Mutational analysis of a minibinder against a Chryseobacterium sensor histidine kinase

The target was a sensor histidine kinase from Chryseobacterium.

Target sequence: MKKEYGEHMLSLQEQDRERLAEELHDNIISQLNIIRLTINEKKPEELNVDLKRSMQMIRELSHNLTPPDLNEIDLAELIADYLVPINKNIEVIFHHLTIEIAISNPVKLNIFRIIQELITNILKHAEATRVDVSLRISLNYLMLTIEDNGRGFIIGNHSGGIGLRNVHSRAQKIKAIYKLKTKPEKGTKFIACMAIQ

Starting binder sequence: MKKIKAKNGDYKDMTLKEYIIDALEDLIEFFKDMIDDDKDEQTISSQKPEEREEYKKIYNLLKKLLKEVQ

Computed backbone of the complex, before any changes:
């Protein structure tokens, strides 16, 4: 009855989500336990600060774990909302040219997760000062480009390895073709295109 | 014929001809990147080796179409 789970890249994605959910649970529980154990030793003002910090932590972790509500937001707006808070320490430019056309929720989700994965890799590893994200939705194709001016990486030995398998898997689910190019000290460029309709 | 909204969240009216030209140029650049040799860069790609010749055919067709539209 063994199925091979060589086809179960989806189960690897599910394991990552479960791991992140466990980290969120442990961090929140740990912080709430500290508050509980010190509640009688703190002034109400300090408790409010601690609680606000805990709530913000939950919020930040939840953004990384919870699927967005895809039914009420178009893809460009979803991407823009994600990129706004990132613009604190790095210049993020979002270019988009879109027409009014229905994009399925699976496409929205997979495109969004690809962006999250690549942006996260850039923030963690590239030491970039600028990222350009470009989205085009035309009558019969969608194009996504993400380019940074960071230091790039060497393929095969970089910490982005697991994340890049997730990008590949998500691109396959939406039948996108893509190329990611990188060179030390020259940044990284990702381009992807998929047919729509 | 409805104009197409464009560009960084700002509206820009395009005629149908302008839209087609812009889309062809966008696709031409994409397929140029897909078929590029990338000698000085490391790459990860969805592309299988045999698909490169098909992408070259698409690239050349798109360039021909762009000349015909212009």
């Amino acid at each position: 009855m063994k199925k091979e789970y060589g086809e179960h890249m989806l189960s690897l994605q599910e394991q990552d989500r479960e791991r992140l959910a466990e980290e969120l649970h442990d961090n929140i529980i740990s912080q709430l336990n500290i508050i509980r154990l010190t509640i009688n030793e703190k002034k109400p003002e300090e408790l409010n600060v601690d609680l606000k910090r805990s709530m913000q932590m939950i919020r930040e972790l939840s953004h990384n774990l919870t699927p967005p509500d895809l039914n009420e937001i178009d893809l460009a707006e979803l991407i823009a909302d994600y990129l706004v808070p990132i613009n604190k320490n790095i210049e993020v430019i979002f270019h988009h040219l879109t027409i009014e056309i229905a994009i399925s929720n699976p496409v929205k989700l997979n495109i969004f997760r690809i962006i999250q994965e690549l942006i996260t890799n850039i923030l963690k590893h590239a030491e970039a000062t600028r990222v350009d994200v470009s989205l085009r939705i035309s009558l019969n194709y969608l194009m996504l480009t993400i380019e940074d001016n960071g230091r790039g990486f060497i393929i095969g030995n970089h910490s982005g390895g697991i994340g890049l398998r997730n990008v590949h898997s998500r691109a396959q689910k939406i039948k996108a073709i893509y190329k990611l190019k990188t060179k030390p000290e020259k940044g990284t460029k990702f381009i992807a295109c998929m047919a729509i309709q | 014929m409805k104009k197409i909204k464009a560009k960084n969240g700002d509206y820009k009216d395009m005629t149908l001809k302008e839209y087609i030209i812009d889309a062809l140029e966008d696709l031409i650049e994409f397929f140029k990147d897909m078929i590029d040799d990338d000698k000085d860069e490391q790459t990860i790609s969805s592309q299988k080796p045999e698909e490169r010749e098909e992408y070259k055919k698409i690239y050349n067709l798109l360039k021909k179409l762009l000349k015909e539209v212009q």

All structures and binding effects described here were predicted by computation, and none was measured.

1. The F31R/S46A variant was predicted to bind the target worse than the starting design, which remained the baseline. In the binder's first helix, F31 had rested against target I177, whereas arginine found no lasting partner. At loop position 46, alanine kept the main-chain pairing with target Y178 but lost serine's additional hydrogen bond to that backbone and its contact with I177. Either mutation could have caused the decline.

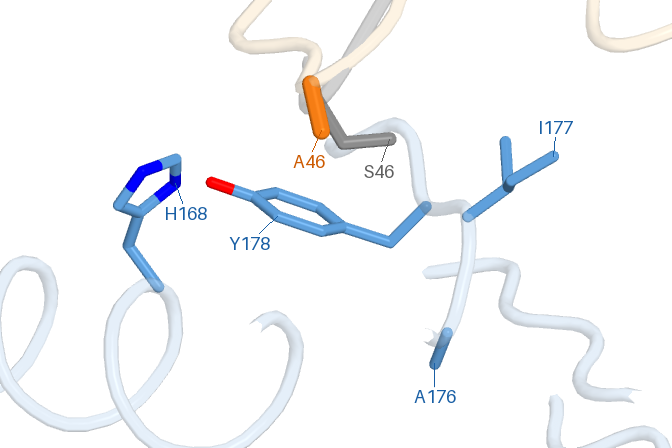
S46A beside target H168, A176, I177 and Y178, with the old side chain in gray, the new one in orange and target residues in blue. Dashes in these pictures mark polar contacts in a single prediction; the text follows the consensus of the predictions, so the two can differ.

2. Once D26A was made, the modelled interaction with the target was strengthened. This first-helix aspartate had formed a salt bridge with target R136 and a hydrogen bond to Y141. Alanine gave up both, yet stayed against R136 and reached target M143, while binder A23 met target L139. A small nonpolar group may have suited this partly hydrophobic patch better than a carboxylate, which is costly to strip of water. D26A was carried forward.

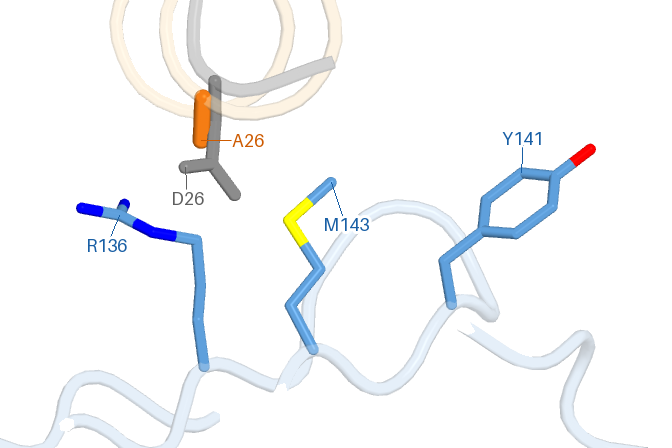
D26A with target R136, Y141 and M143.

3. Carrying I4F, the binder was predicted to be no different from the new baseline. Isoleucine, in the first strand, had only grazed target L97 and I99, and phenylalanine merely brushed target F94. The mutation was not kept.

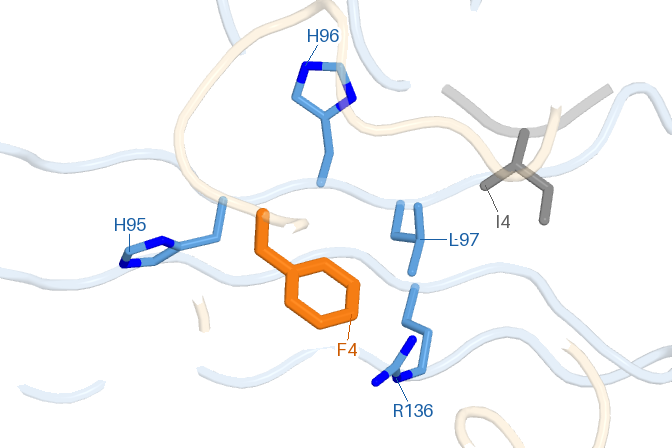
I4F near target H95, H96, L97 and R136, with the earlier binder superimposed on the new pose.

4. According to the structural model, S45W left binding essentially unaffected. In the third strand, serine had hydrogen-bonded to the backbone of target Y178 and touched K179. Tryptophan instead lay against Y178 and paired through its main chain with target L180, while other contacts with K179 and K181 lapsed. Gains and losses may have cancelled, and the baseline stood.

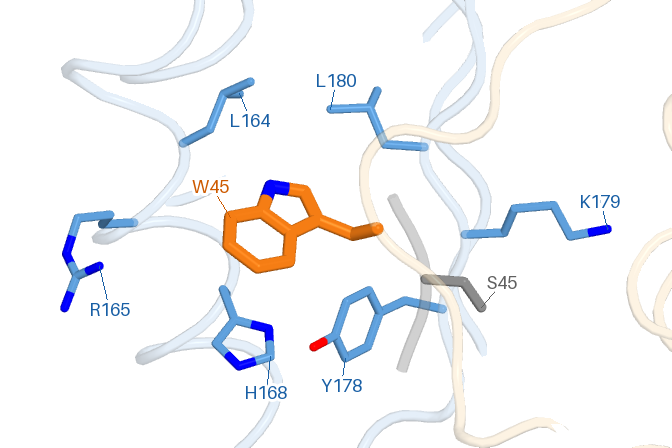
S45W among target L164, R165, H168, Y178, K179 and L180.

5. The A23S/T43S variant was expected to bind about as strongly as the baseline. In the first helix, S23 retained contact with target L139 and added hydrogen bonds to S138 and Y141. In the third strand, S43 lacked threonine's methyl group and touched target K181 but no longer K179. Neither mutation was adopted.

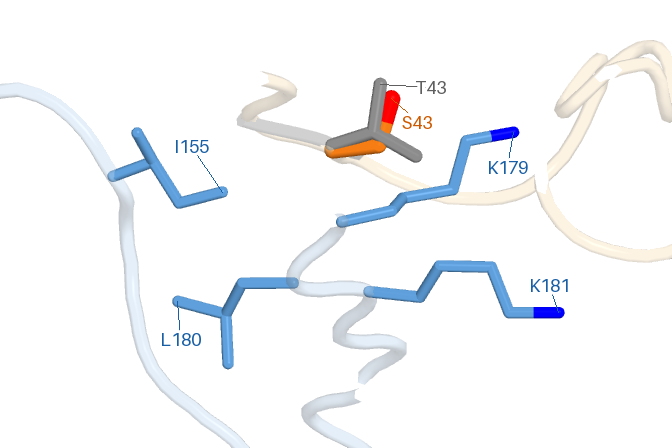
T43S with target I155, K179, L180 and K181.

6. For the binder carrying A6L/A23W, the computed association was disfavored relative to the baseline. Leucine at loop position 6 firmed up a marginal contact with target L97, and tryptophan shifted position 23 from target L139 to Y141. Binder D38 and E41 lost contacts with target lysines. The bulky indole may have disturbed the seating of the helix, although its effect was not isolated, and both mutations were discarded.

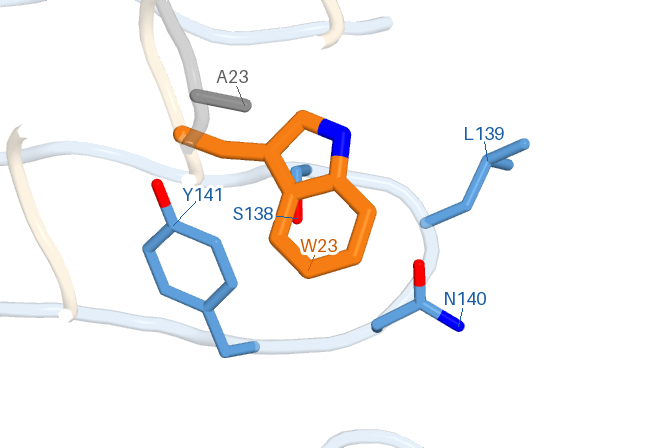
A23W beside target S138, L139, N140 and Y141.

7. The M34V/Q42W variant was predicted to bind about as well as the baseline, which was retained. Methionine in the first helix had reached target Y178, K179 and I191, whereas the shorter valine met only I177. In the third strand, tryptophan exchanged glutamine's contacts with target I154 and I155 for packing along T182, K183 and P184. The backbone pairing with T182 survived, which may help explain the tolerance.

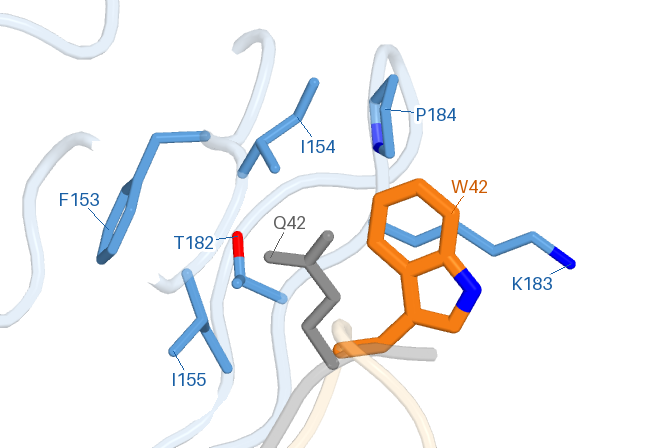
Q42W with target F153, I154, I155, T182, K183 and P184.

8. Once F30K/I44L was introduced, the modelled interaction was severely undermined. From the first helix, F30 had covered target I177, I191, A192 and C193, but lysine touched only M143. In the third strand, leucine preserved the backbone pairing with target L180 while its side chain met L164 in place of I155. Replacing an aromatic ring with a charge on a hydrophobic surface seemed the likelier cause, though neither mutation was tested alone. Both were rejected.

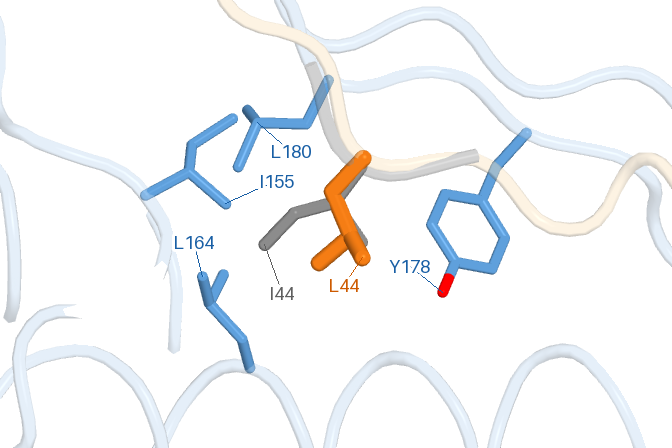
I44L with target I155, L164, Y178 and L180.

9. With K2I, the binder was expected to be neither stronger nor weaker than the baseline. This loop position near the amino terminus made no persistent target contact as either residue, and lysine was retained.

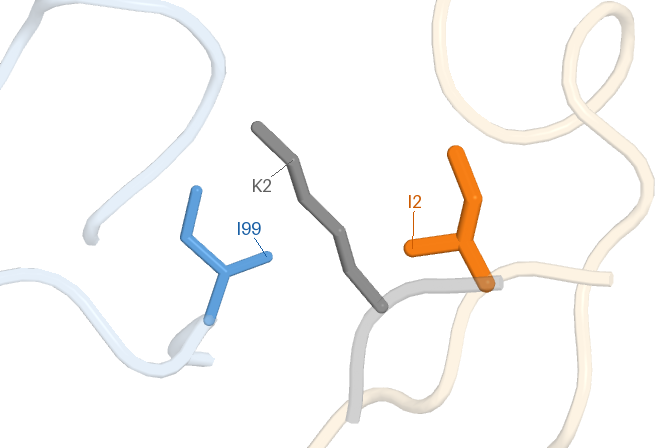
K2I and target I99.

10. In the structural model, S45L left binding about the same and was not adopted. Leucine still lay against target K179 but lost the hydrogen bond to the backbone of Y178. Together with S45W, this suggested that the hydroxyl at binder position 45 was dispensable and that larger groups could fit there.

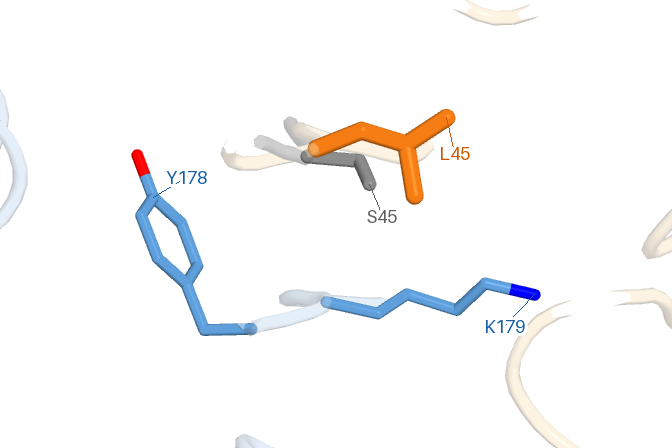
S45L beside target Y178 and K179.

11. The D22S/Y55L variant was predicted to bind more strongly than the baseline. In the first helix, serine replaced a salt bridge to target R136 with a hydrogen bond, and in the second, leucine gave up tyrosine's contact with target I177. Binder D33 and D37 gained salt bridges to target K181 and K179, respectively, as E41 and D38 lost theirs. These contacts did not clearly explain the gain, and neither mutation could be credited alone. Both joined D26A in the baseline.

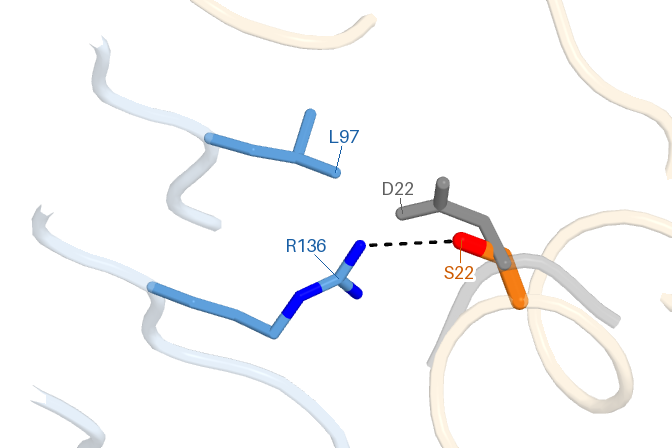
D22S with target L97 and R136.

12. For the binder carrying E51N, the computed association was on par with the updated baseline. Neither residue at this second-helix position engaged the target steadily, so the charge apparently mattered little. The mutation was set aside.

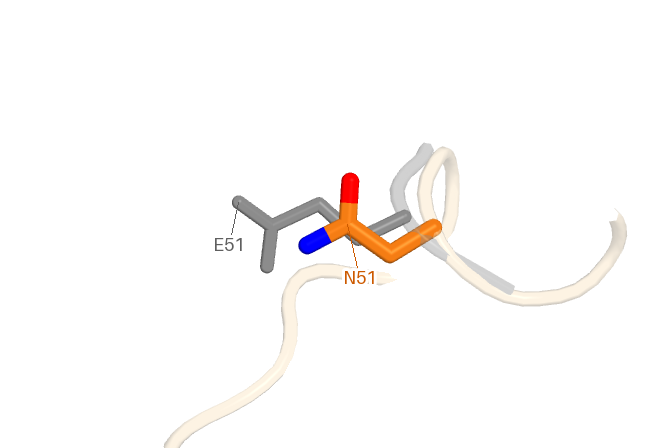
E51N, with no target residue near enough to be shown.

13. The L27I variant was predicted to bind the target worse and was dropped. Leucine in the first helix had leaned on target Y141, whereas isoleucine contacted M143 instead. Because the two are equal in size and similarly hydrophobic, shape was the probable cause: branching nearer the backbone may have kept the side chain from the tyrosine ring.

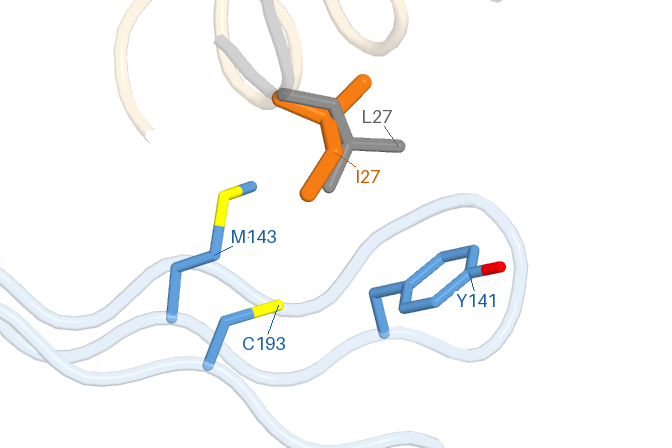
L27I with target Y141, M143 and C193.

14. Once S46K was made, the modelled interaction was greatly weakened. Serine had fitted against target I177 and Y178 and hydrogen-bonded to the Y178 backbone through both its main chain and its hydroxyl. Lysine held none of these contacts, and binder Q47 also lost touch with target I177. Since alanine had earlier preserved the main-chain pairing, the site appeared unable to accommodate a long, charged side chain. Serine was kept.

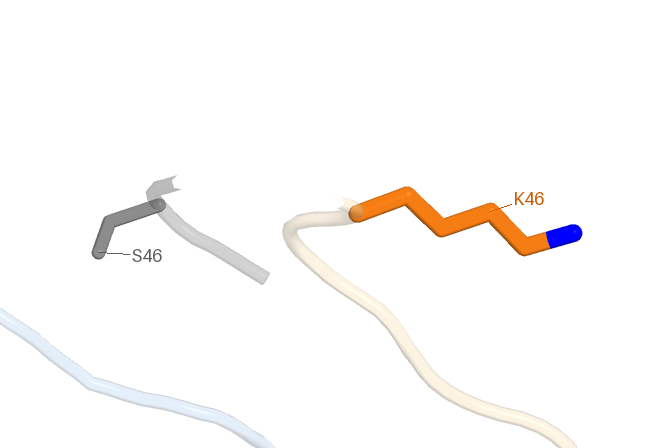
S46K, with the earlier binder superimposed on the new pose and no target residue near enough to be shown.

15. Carrying I4F/E51N, the binder was predicted to be comparable to the baseline, which stood. Phenylalanine now rested on target I99, where isoleucine had made no stable contact, and position 51 remained unengaged. The outcome agreed with the neutral results for each mutation alone.

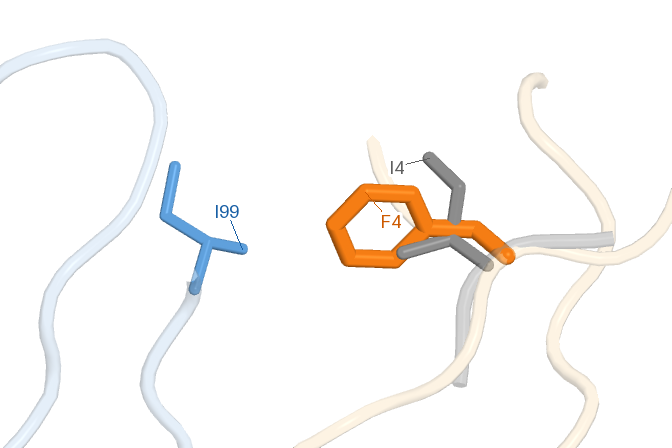
I4F beside target I99.

16. According to the model, K7H/M14W had little effect on binding. Histidine at loop position 7 settled against target H96, which lysine had only skimmed, and tryptophan in the second strand reached target L97. Binder N8, however, lost its packing against H96. The added aromatic surface brought no net benefit and was not retained.

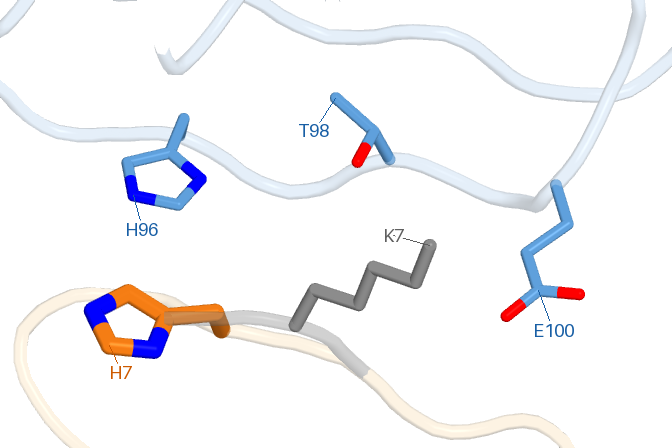
K7H with target H96, T98 and E100.

17. The D36W/D37Y variant was expected to bind about as strongly as the baseline and was not taken forward. Loop position 36 kept its backbone hydrogen bond to target K179, and tyrosine at 37 replaced a salt bridge with packing against the same lysine. Neither acidic side chain therefore seemed essential.

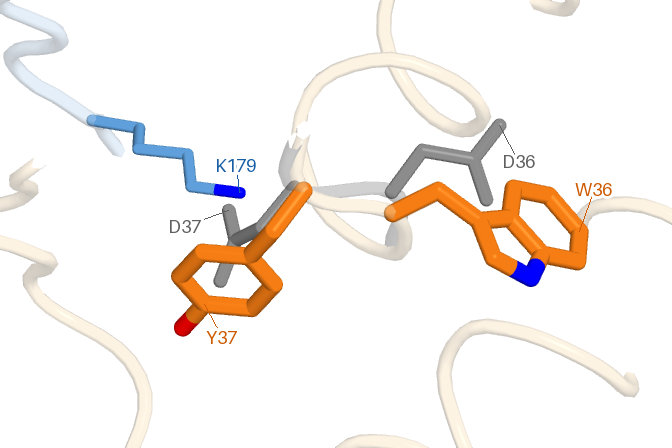
D36W/D37Y with target K179.

18. For the binder carrying Y19L/D40Q, the predicted association was less favorable than for the baseline. In the first helix, Y19 had lain against target I99, S138 and L139 and hydrogen-bonded to the L139 backbone. Leucine, shorter and lacking a hydroxyl, scarcely reached I99 and S138. Glutamine at loop position 40 made closer contact with target K183, so losing tyrosine was the more plausible cause, although unproven. Neither mutation was kept.

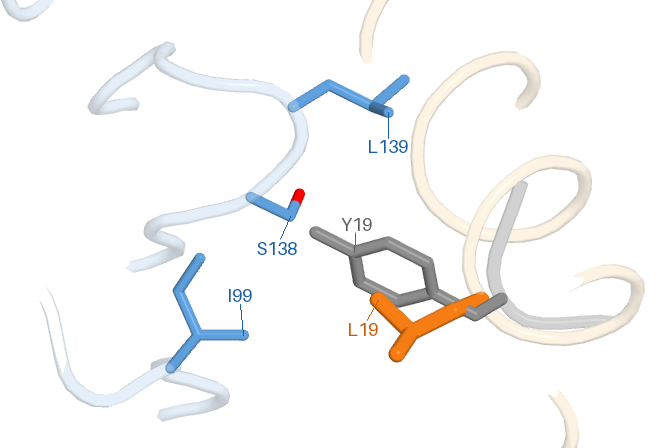
Y19L with target I99, S138 and L139.

The best design carried D22S/D26A/Y55L. Its interface was modelled with confidence, and it was predicted to bind far better than the starting design.

Final binder sequence: MKKIKAKNGDYKDMTLKEYIISALEALIEFFKDMIDDDKDEQTISSQKPEEREELKKIYNLLKKLLKEVQ

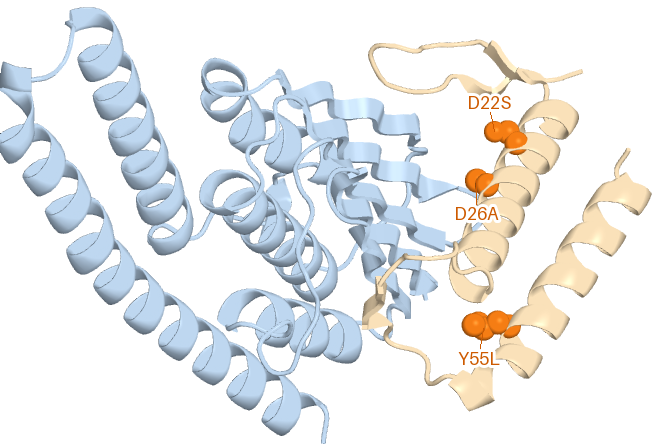
The final complex, with the target in pale blue, the binder in pale orange and the side chains changed by D22S/D26A/Y55L as orange spheres.

Overall, the predictions favored a binder that laid its first helix across the target's strands and paired its third strand and adjoining loop with target Y178, L180 and T182. That pairing ran through binder S46, I44 and Q42, and position 46 was best served by the small, hydrogen-bonding serine. On the helix, single mutations supported alanine at 26, beside target R136 and M143, and leucine at 27, against target Y141. Paired mutations pointed less certainly to an aromatic ring at 30 over the target's hydrophobic patch around I191, phenylalanine at 31, tyrosine at 19, a small residue at 23, and serine at 22 together with leucine at 55.

The predictions argued against lysine at binder position 46 and isoleucine at 27 and, more tentatively, against positive charge at 30 or 31 and bulk at 23. Salt bridges to target R136 were not required, and larger or aromatic side chains at binder positions 4, 7, 14, 36, 37, 42 and 45 offered no predicted advantage in the variants examined.